Substitutions in a minibinder against photoactivated adenylate cyclase subunit beta

Target, photoactivated adenylate cyclase subunit beta from Cytophagales (possibly a single domain of it): MDYCITYFSSAAESTTEHDIVDIVEFSRIKNARLNITGVLLYINGSIVQVLEGPQAALEDLYKSIQADVRHTNVRAVISQPISQRLFSHWYMGYETLSVQQYEEVQNIIPVEPQAQPFSDDEQPVIVRMLKDFFDLNSRKATH

Starting binder, 63 residues: DRYRLFVRALFNYVYELKRIIRLHREIRRRGRRGSRRLRREFRRAIARANAYQRKLIEFIRQQ

Predicted starting complex, target first:
Amino acid sequence: MDYCITYFSSAAESTTEHDIVDIVEFSRIKNARLNITGVLLYINGSIVQVLEGPQAALEDLYKSIQADVRHTNVRAVISQPISQRLFSHWYMGYETLSVQQYEEVQNIIPVEPQAQPFSDDEQPVIVRMLKDFFDLNSRKATH
Amino acid sequence: DRYRLFVRALFNYVYELKRIIRLHREIRRRGRRGSRRLRREFRRAIARANAYQRKLIEFIRQQ
């Protein structure tokens, strides 16, 4: 029976992008042995990882992830049985968007207006990380 | 099916942002010689990115 865990975390200040790439490469080897598939998104210190596989294997892996000092503030936002995998062909896909690339696209397209900005009581860990990924407030920082 | 909706929206958004960058660079490289098809693909990529962003914002507010 397949299960999924999706979590957000913040890379530790000492963790470099090269460290993240090393984690991805090592994960591919381990995941192949454990019948785990998934993908990691990394942008400007923010991590989102999607994991799919046998529940017992994922729970053991997630304990190791929570103990890893290369990141902090680990929070699972989705943890449930699944009927079908989304990333069945990847032991660990890697997606990244550099700060420069994100700033470039912000200069190309206008930000779609939000009806209301996030309040302090709407700022769980997942919301803060999505703001970091998309940098919604800094898109108008021009001189 | 929160899993499928959230994950698809997130990674499709990132994909479209990268595609917007590639198309914009190609349009600028060609200058006035840019094809009508290329400019249409660029506008469609922007529209898709905005649609995925709206979905992500809704997921955030439903948390």

The site spans target strands and neighboring helices. The binder's first helix lies across a hydrophobic strand surface (target Val39, Leu41, Val48, Val50) and runs on to the target helix bearing Val105 and Ile108, with acidic target residues Glu52, Glu95 and Glu104 along the way. Its second helix reaches target Ile109, Glu112 and Phe118.

All structures and effects on binding here are computed, not measured. Each variant is made from and compared with the working design, the best so far, and its substitutions are kept only if it improves on that design.

Variant 1. Q63Y is predicted to leave binding about the same. The binder's terminal Gln63 has no steady contact, whereas tyrosine packs against target Ile126. Nearby, binder Ile57 and Arg61 stop packing on target Gln114 and Gln116, which may offset the gain.

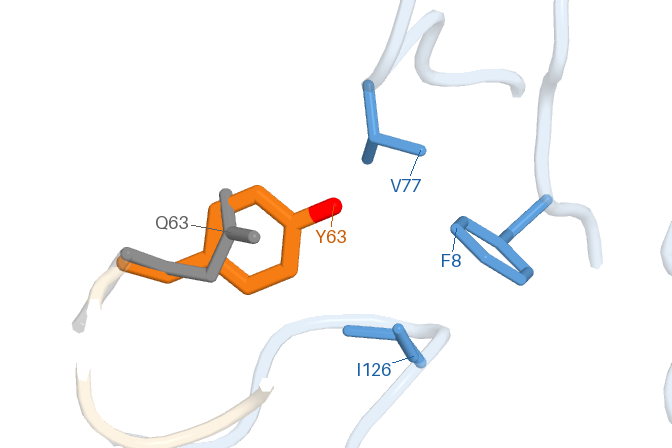
Q63Y near target Phe8, Val77 and Ile126, with the old side chain gray, the new one orange and target residues blue. Each close-up shows one of several predicted models, with close polar atoms joined by dashes; the description keeps to bonds found in a majority of the models.

Variant 2. L10K/K18V is predicted to diminish binding. The variant has no reliable pose, so only the old contacts can be read. Binder Leu10 sits among target Leu41, Val48 and Phe134, a poor setting for a charge. Binder Lys18 forms a salt bridge with target Glu95 and a hydrogen bond to the Thr96 backbone, neither of which a valine side chain can make. Either substitution could be responsible.

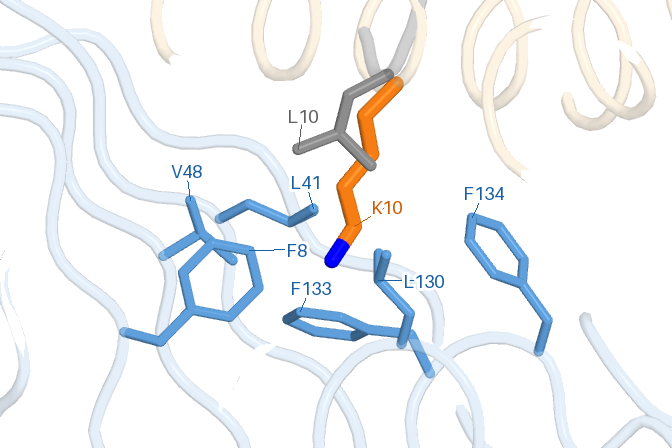
L10K, overlaid on the earlier design's pose, among target Leu41, Val48, Leu130 and Phe134.

Variant 3. L10R/R54F is predicted to diminish binding sharply, and again the binder cannot be placed with confidence. Phenylalanine cannot keep the salt bridge from binder Arg54 to target Glu112. The feature shared with variant 2, however, is a positive charge replacing Leu10. That suggests its hydrophobic surroundings reject charge, although neither variant isolates the position.

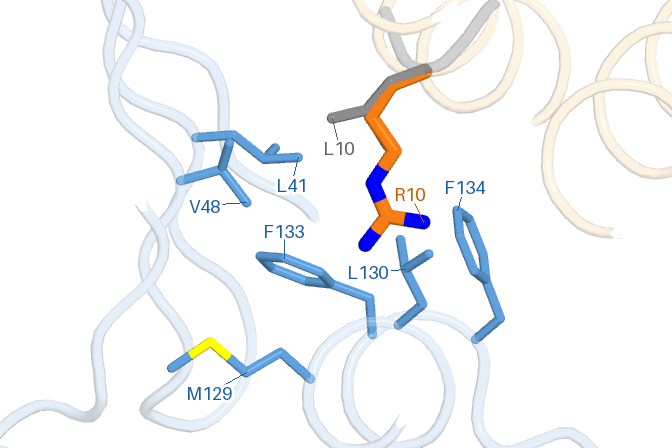
L10R, overlaid on the earlier design's pose, among target Leu41, Val48, Leu130 and Phe134.

Variant 4. With V14L, predicted binding barely moves. Binder Val14 rests on target Leu41, and the longer leucine also reaches Ile43, while the second helix loses packing on target Gln114, Gln116 and Phe118. There seems to be room for a larger side chain, but no net reward.

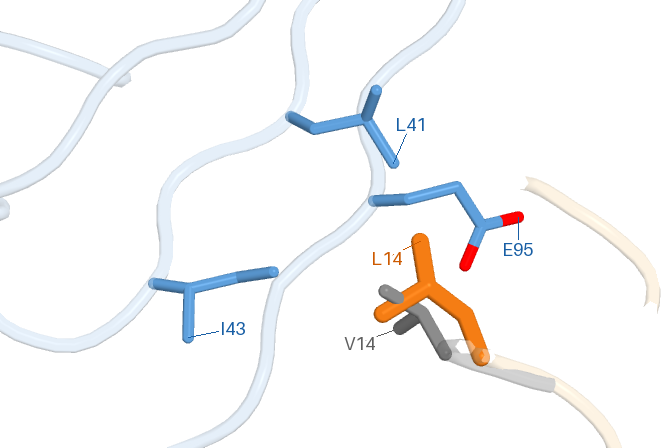
V14L beside target Leu41, Ile43 and Glu95.

Variant 5. R25P has no clear effect on predicted binding. Binder Arg25 forms a salt bridge with target Glu104, and proline makes no lasting contact. Since even a residue that usually strains helices is tolerated, this ion pair at the edge of the site probably contributes little.

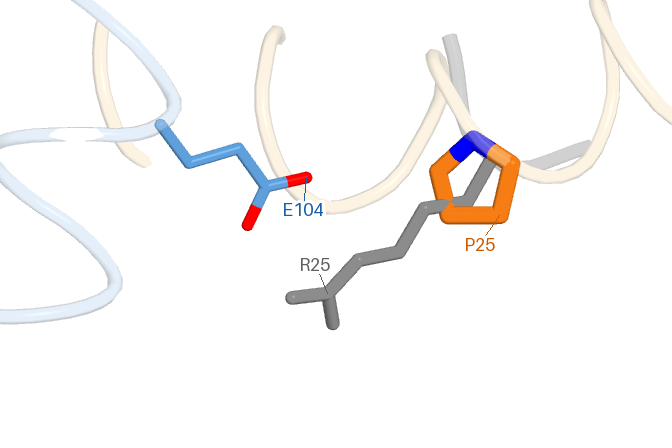
R25P near target Glu104.

Variant 6. F11N/H24M is predicted to bind about as well as the working design. Binder Phe11 packs against target Val39, Leu41, Val50, Phe87 and Glu95, whereas asparagine only grazes Phe87. Met24 keeps the histidine's contact with target Ile108 and adds Glu104, and the pose shifts. Methionine might compensate, but the contacts do not explain why losing so much aromatic packing costs so little.

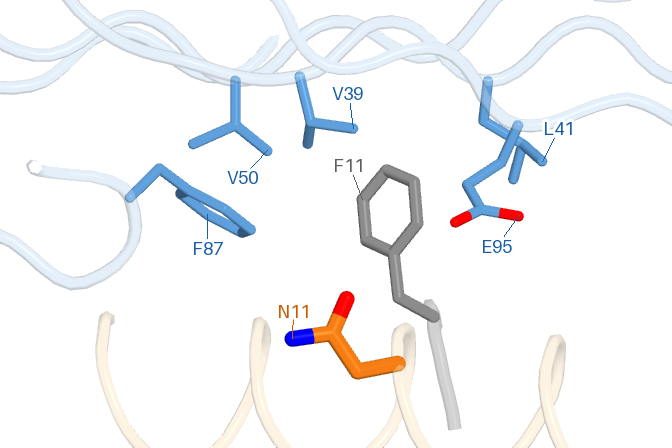
F11N facing target Val39, Leu41, Val50, Phe87 and Glu95.

Variant 7. Y13L/V14R leaves predicted binding essentially level. Binder position 13 trades target Phe134 for Met129, and position 14 gives up target Leu41 for a salt bridge with Glu95. In the shifted pose, binder Lys18 loses its own bridge to Glu95, so the arginine appears to take over an interaction instead of adding one.

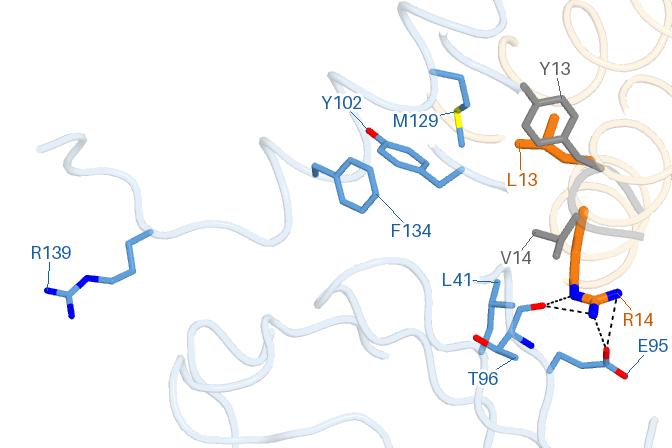
Y13L/V14R with target Leu41, Glu95, Met129 and Phe134.

Variant 8. R25K makes little difference to predicted binding. Lysine keeps both the positive charge and the salt bridge to target Glu104. Elsewhere, binder Phe59 gains target Ile78 and binder Ile57 loses target Gln114. As in variant 5, position 25 looks permissive.

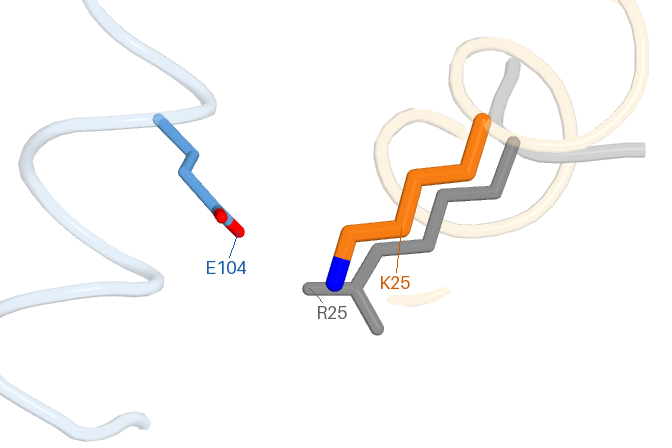
R25K beside target Glu104.

Variant 9. R8H/I21L is predicted to boost binding and becomes the working design. His8 loses the arginine's packing on target Leu86. Leu21 keeps the isoleucine's contacts with target Gln101 and Val105 and extends to Glu104. Binder Tyr13 also gains a hydrogen bond to target Gln106 and binder Ile46 reaches target Pro110, while a few other contacts lapse. Leucine suits helices well and may fit better against the target helix, but the two substitutions are not tested separately.

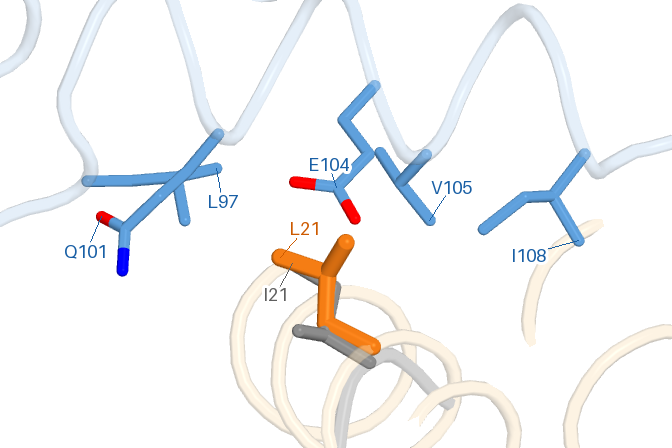
I21L against target Gln101, Glu104 and Val105.

Variant 10. K18S/F59V is predicted to diminish binding. Serine is too short to replace binder Lys18, losing the salt bridge to target Glu95 and the hydrogen bond to the Thr96 backbone, and hardly reaching Leu97. Position 59 has no steady target contact before or after. The lysine is therefore the likelier cause, consistent with variant 2, though the smaller Val59 could affect the binder's own packing.

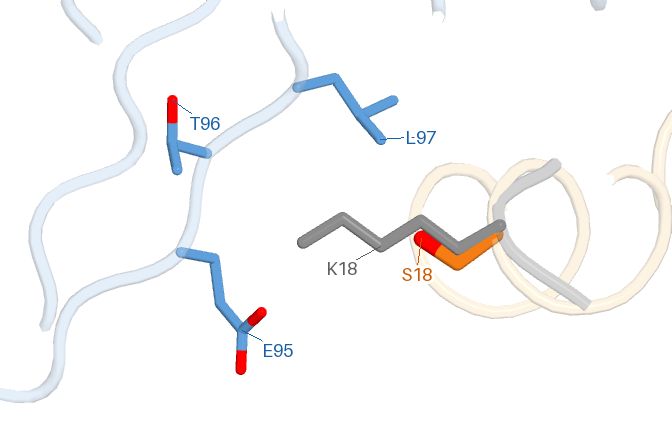
K18S near target Glu95, Thr96 and Leu97.

Variant 11. For L17F/R25I, the prediction is diminished binding. Binder Phe17 meets the same target residues as leucine (Leu97, Tyr102 and Val105), but the pose shifts and the hydrogen bond from binder Tyr13 to target Gln106 disappears. Ile25 drops the salt bridge to target Glu104, a loss tolerated in variant 5. This points tentatively to the ring being too bulky at position 17.

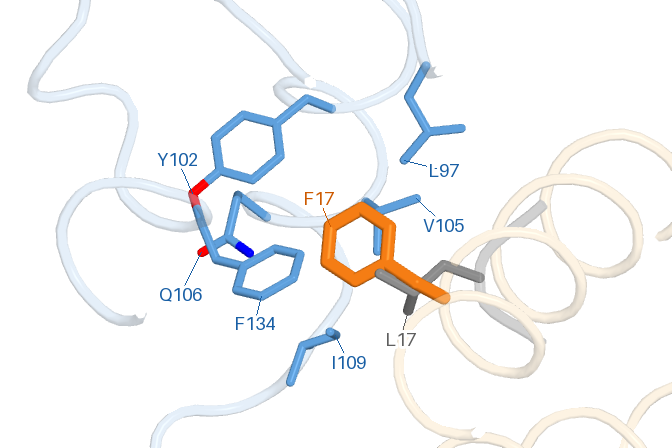
L17F among target Leu97, Tyr102 and Val105.

Variant 12. R4Q/I20M is also predicted to diminish binding. Binder Gln4 stays on target Leu86 but lacks the arginine's hydrogen bond to Gln84. Met20 adds target Ile108 to the isoleucine's contacts with Val105 and Ile109, yet binder Leu17 loses target Leu97 and Tyr102, and binder Tyr13 loses target Gln106. The missing hydrogen bond at position 4, or disturbed packing around the longer methionine, could explain the result.

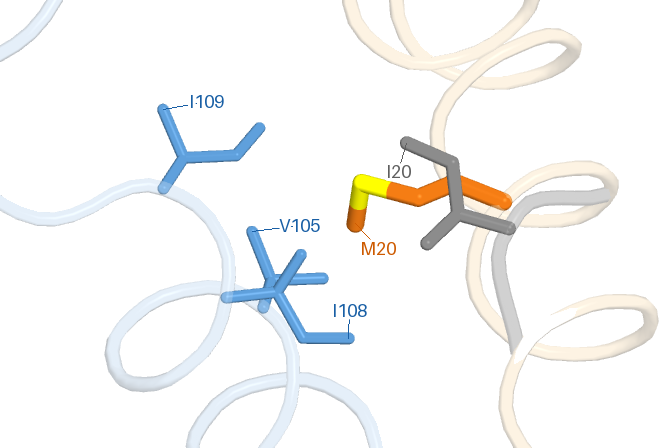
I20M against target Val105, Ile108 and Ile109.

Variant 13. R61I is predicted to be roughly neutral. Arginine and isoleucine both pack on target Phe118, so the charge seems unnecessary here. Among several exchanges elsewhere, binder Tyr13 again loses its bond to target Gln106, which suggests that this loss alone does not explain the preceding declines.

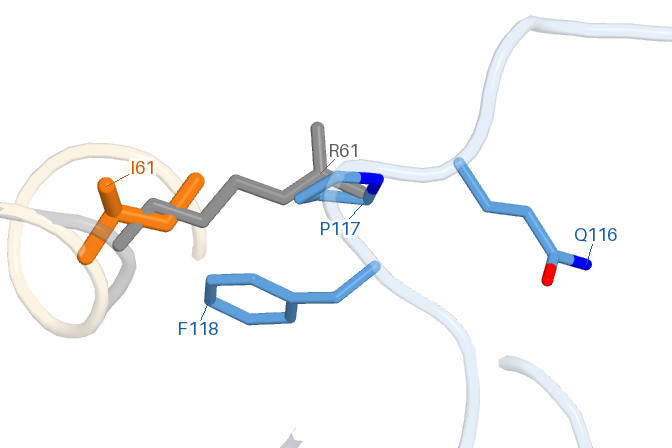
R61I beside target Gln116, Pro117 and Phe118.

Variant 14. F11H/F42L is predicted to diminish binding. His11 loses the phenylalanine's hold on target Val39, Leu41 and Val50, and Leu42 only brushes target Ile108, where binder Phe42 packs. Both substitutions remove hydrophobic contact. Because asparagine at position 11 is tolerated in variant 6, the cause may be position 42 or the combined loss.

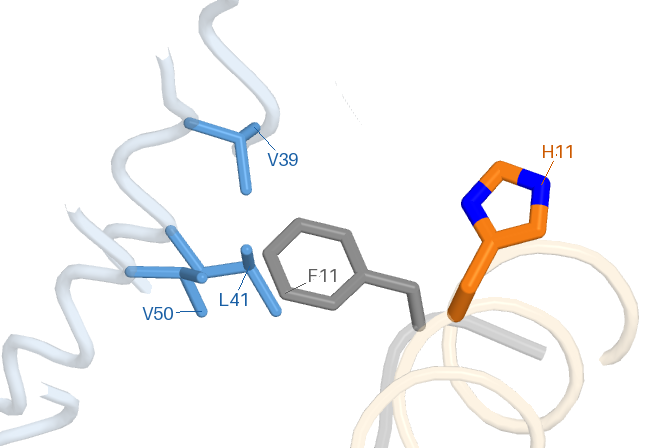
F11H facing target Val39, Leu41 and Val50.

Variant 15. N50R is predicted to boost binding and is carried into the working design. Binder Asn50 hydrogen-bonds to target Glu112. The longer arginine still packs against that residue and hydrogen-bonds to the backbone of target Pro110, a good match for a loop offering carbonyl oxygens and a negative charge. The pose also shifts, and binder Arg4 takes over target Cys4, Val50 and Glu52 from binder Tyr3, forming a salt bridge with Glu52. The gain belongs to this single substitution, but may arise partly from that distant rearrangement.

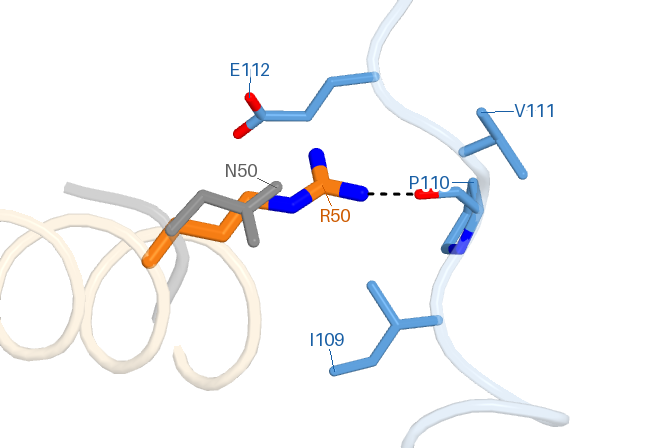
N50R beside target Ile109, Pro110, Val111 and Glu112.

Variant 16. Y3F/Q62S brings a predicted boost in binding, and both substitutions are kept. Binder Phe3 packs on target Val77 and Ile78 just as tyrosine does, and position 62 makes no steady contact either way. With its hydrogen bond to target Glu52 already gone, the tyrosine hydroxyl may be a liability on this hydrophobic patch. The unchanged contacts cannot confirm that or say which substitution helps.

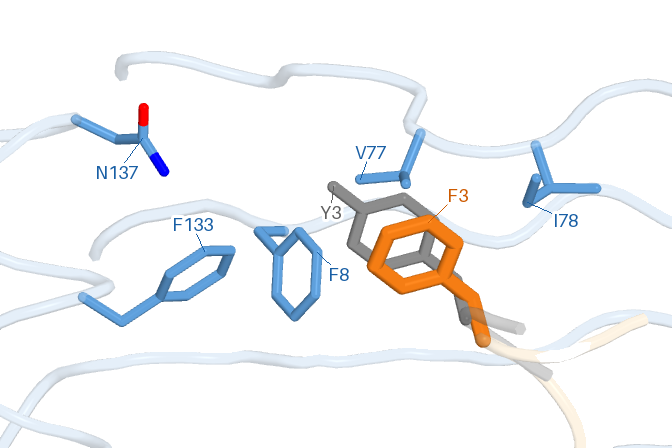
Y3F near target Phe8, Val77 and Ile78.

Variant 17. F3D/Y13F is predicted to diminish binding. Binder Asp3 retains target Val77 but loses Ile78, and brings a charge to a nonpolar surface. Binder Tyr13, which by now packs on target Tyr102 and Ile126, gives way to a phenylalanine with no steady contact. Either loss may contribute, and the working design stays unchanged.

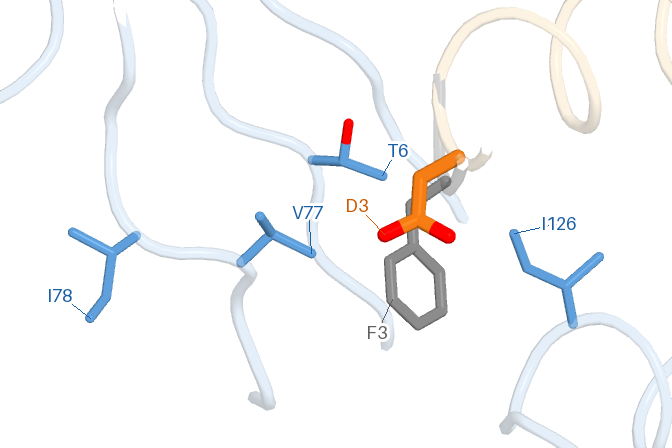
F3D near target Thr6, Val77, Ile78 and Ile126.

The best design overall is variant 16, which carries Y3F/R8H/I21L/N50R/Q62S. It is predicted to bind far better than the starting binder, and its interface is modelled with confidence.

Final binder: DRFRLFVHALFNYVYELKRILRLHREIRRRGRRGSRRLRREFRRAIARARAYQRKLIEFIRSQ

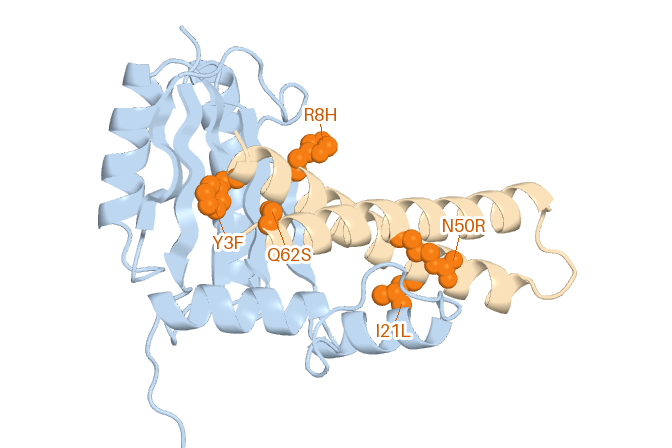
The final complex, with the target pale blue, the binder pale orange and side chains that differ from the start as orange spheres.

Against this target, the predictions favor a first helix with a largely hydrophobic face. In the final model, binder Phe3 covers target Val77 and Ile78, while binder Val7, Leu10, Phe11 and Val14 cover the strand surface around target Leu41, Val48 and Val50. Binder Tyr13 lies against target Tyr102 and Ile126. Aliphatic residues at binder positions 17, 20 and 21 meet target Val105, supported by binder Phe42 and Ile46 on target Ile108 and Ile109.

Around this packing, they favor long, positively charged side chains that reach both an acid and a backbone carbonyl. Binder Arg4 pairs with target Glu52 and the Gln84 backbone, binder Lys18 with target Glu95 and the Thr96 backbone, and binder Arg50 with target Glu112 and the Pro110 backbone. Only Arg50 has its predicted benefit shown by a single substitution. Binder positions 14, 25, 61 and 63 tolerate change without gain.

The predictions argue most strongly against a positive charge at binder position 10. They also caution against aspartate at 3, shortening Arg4 or Lys18, a bulky ring at 17, and shrinking Phe11 and Phe42 together, though each of these warnings rests on paired substitutions.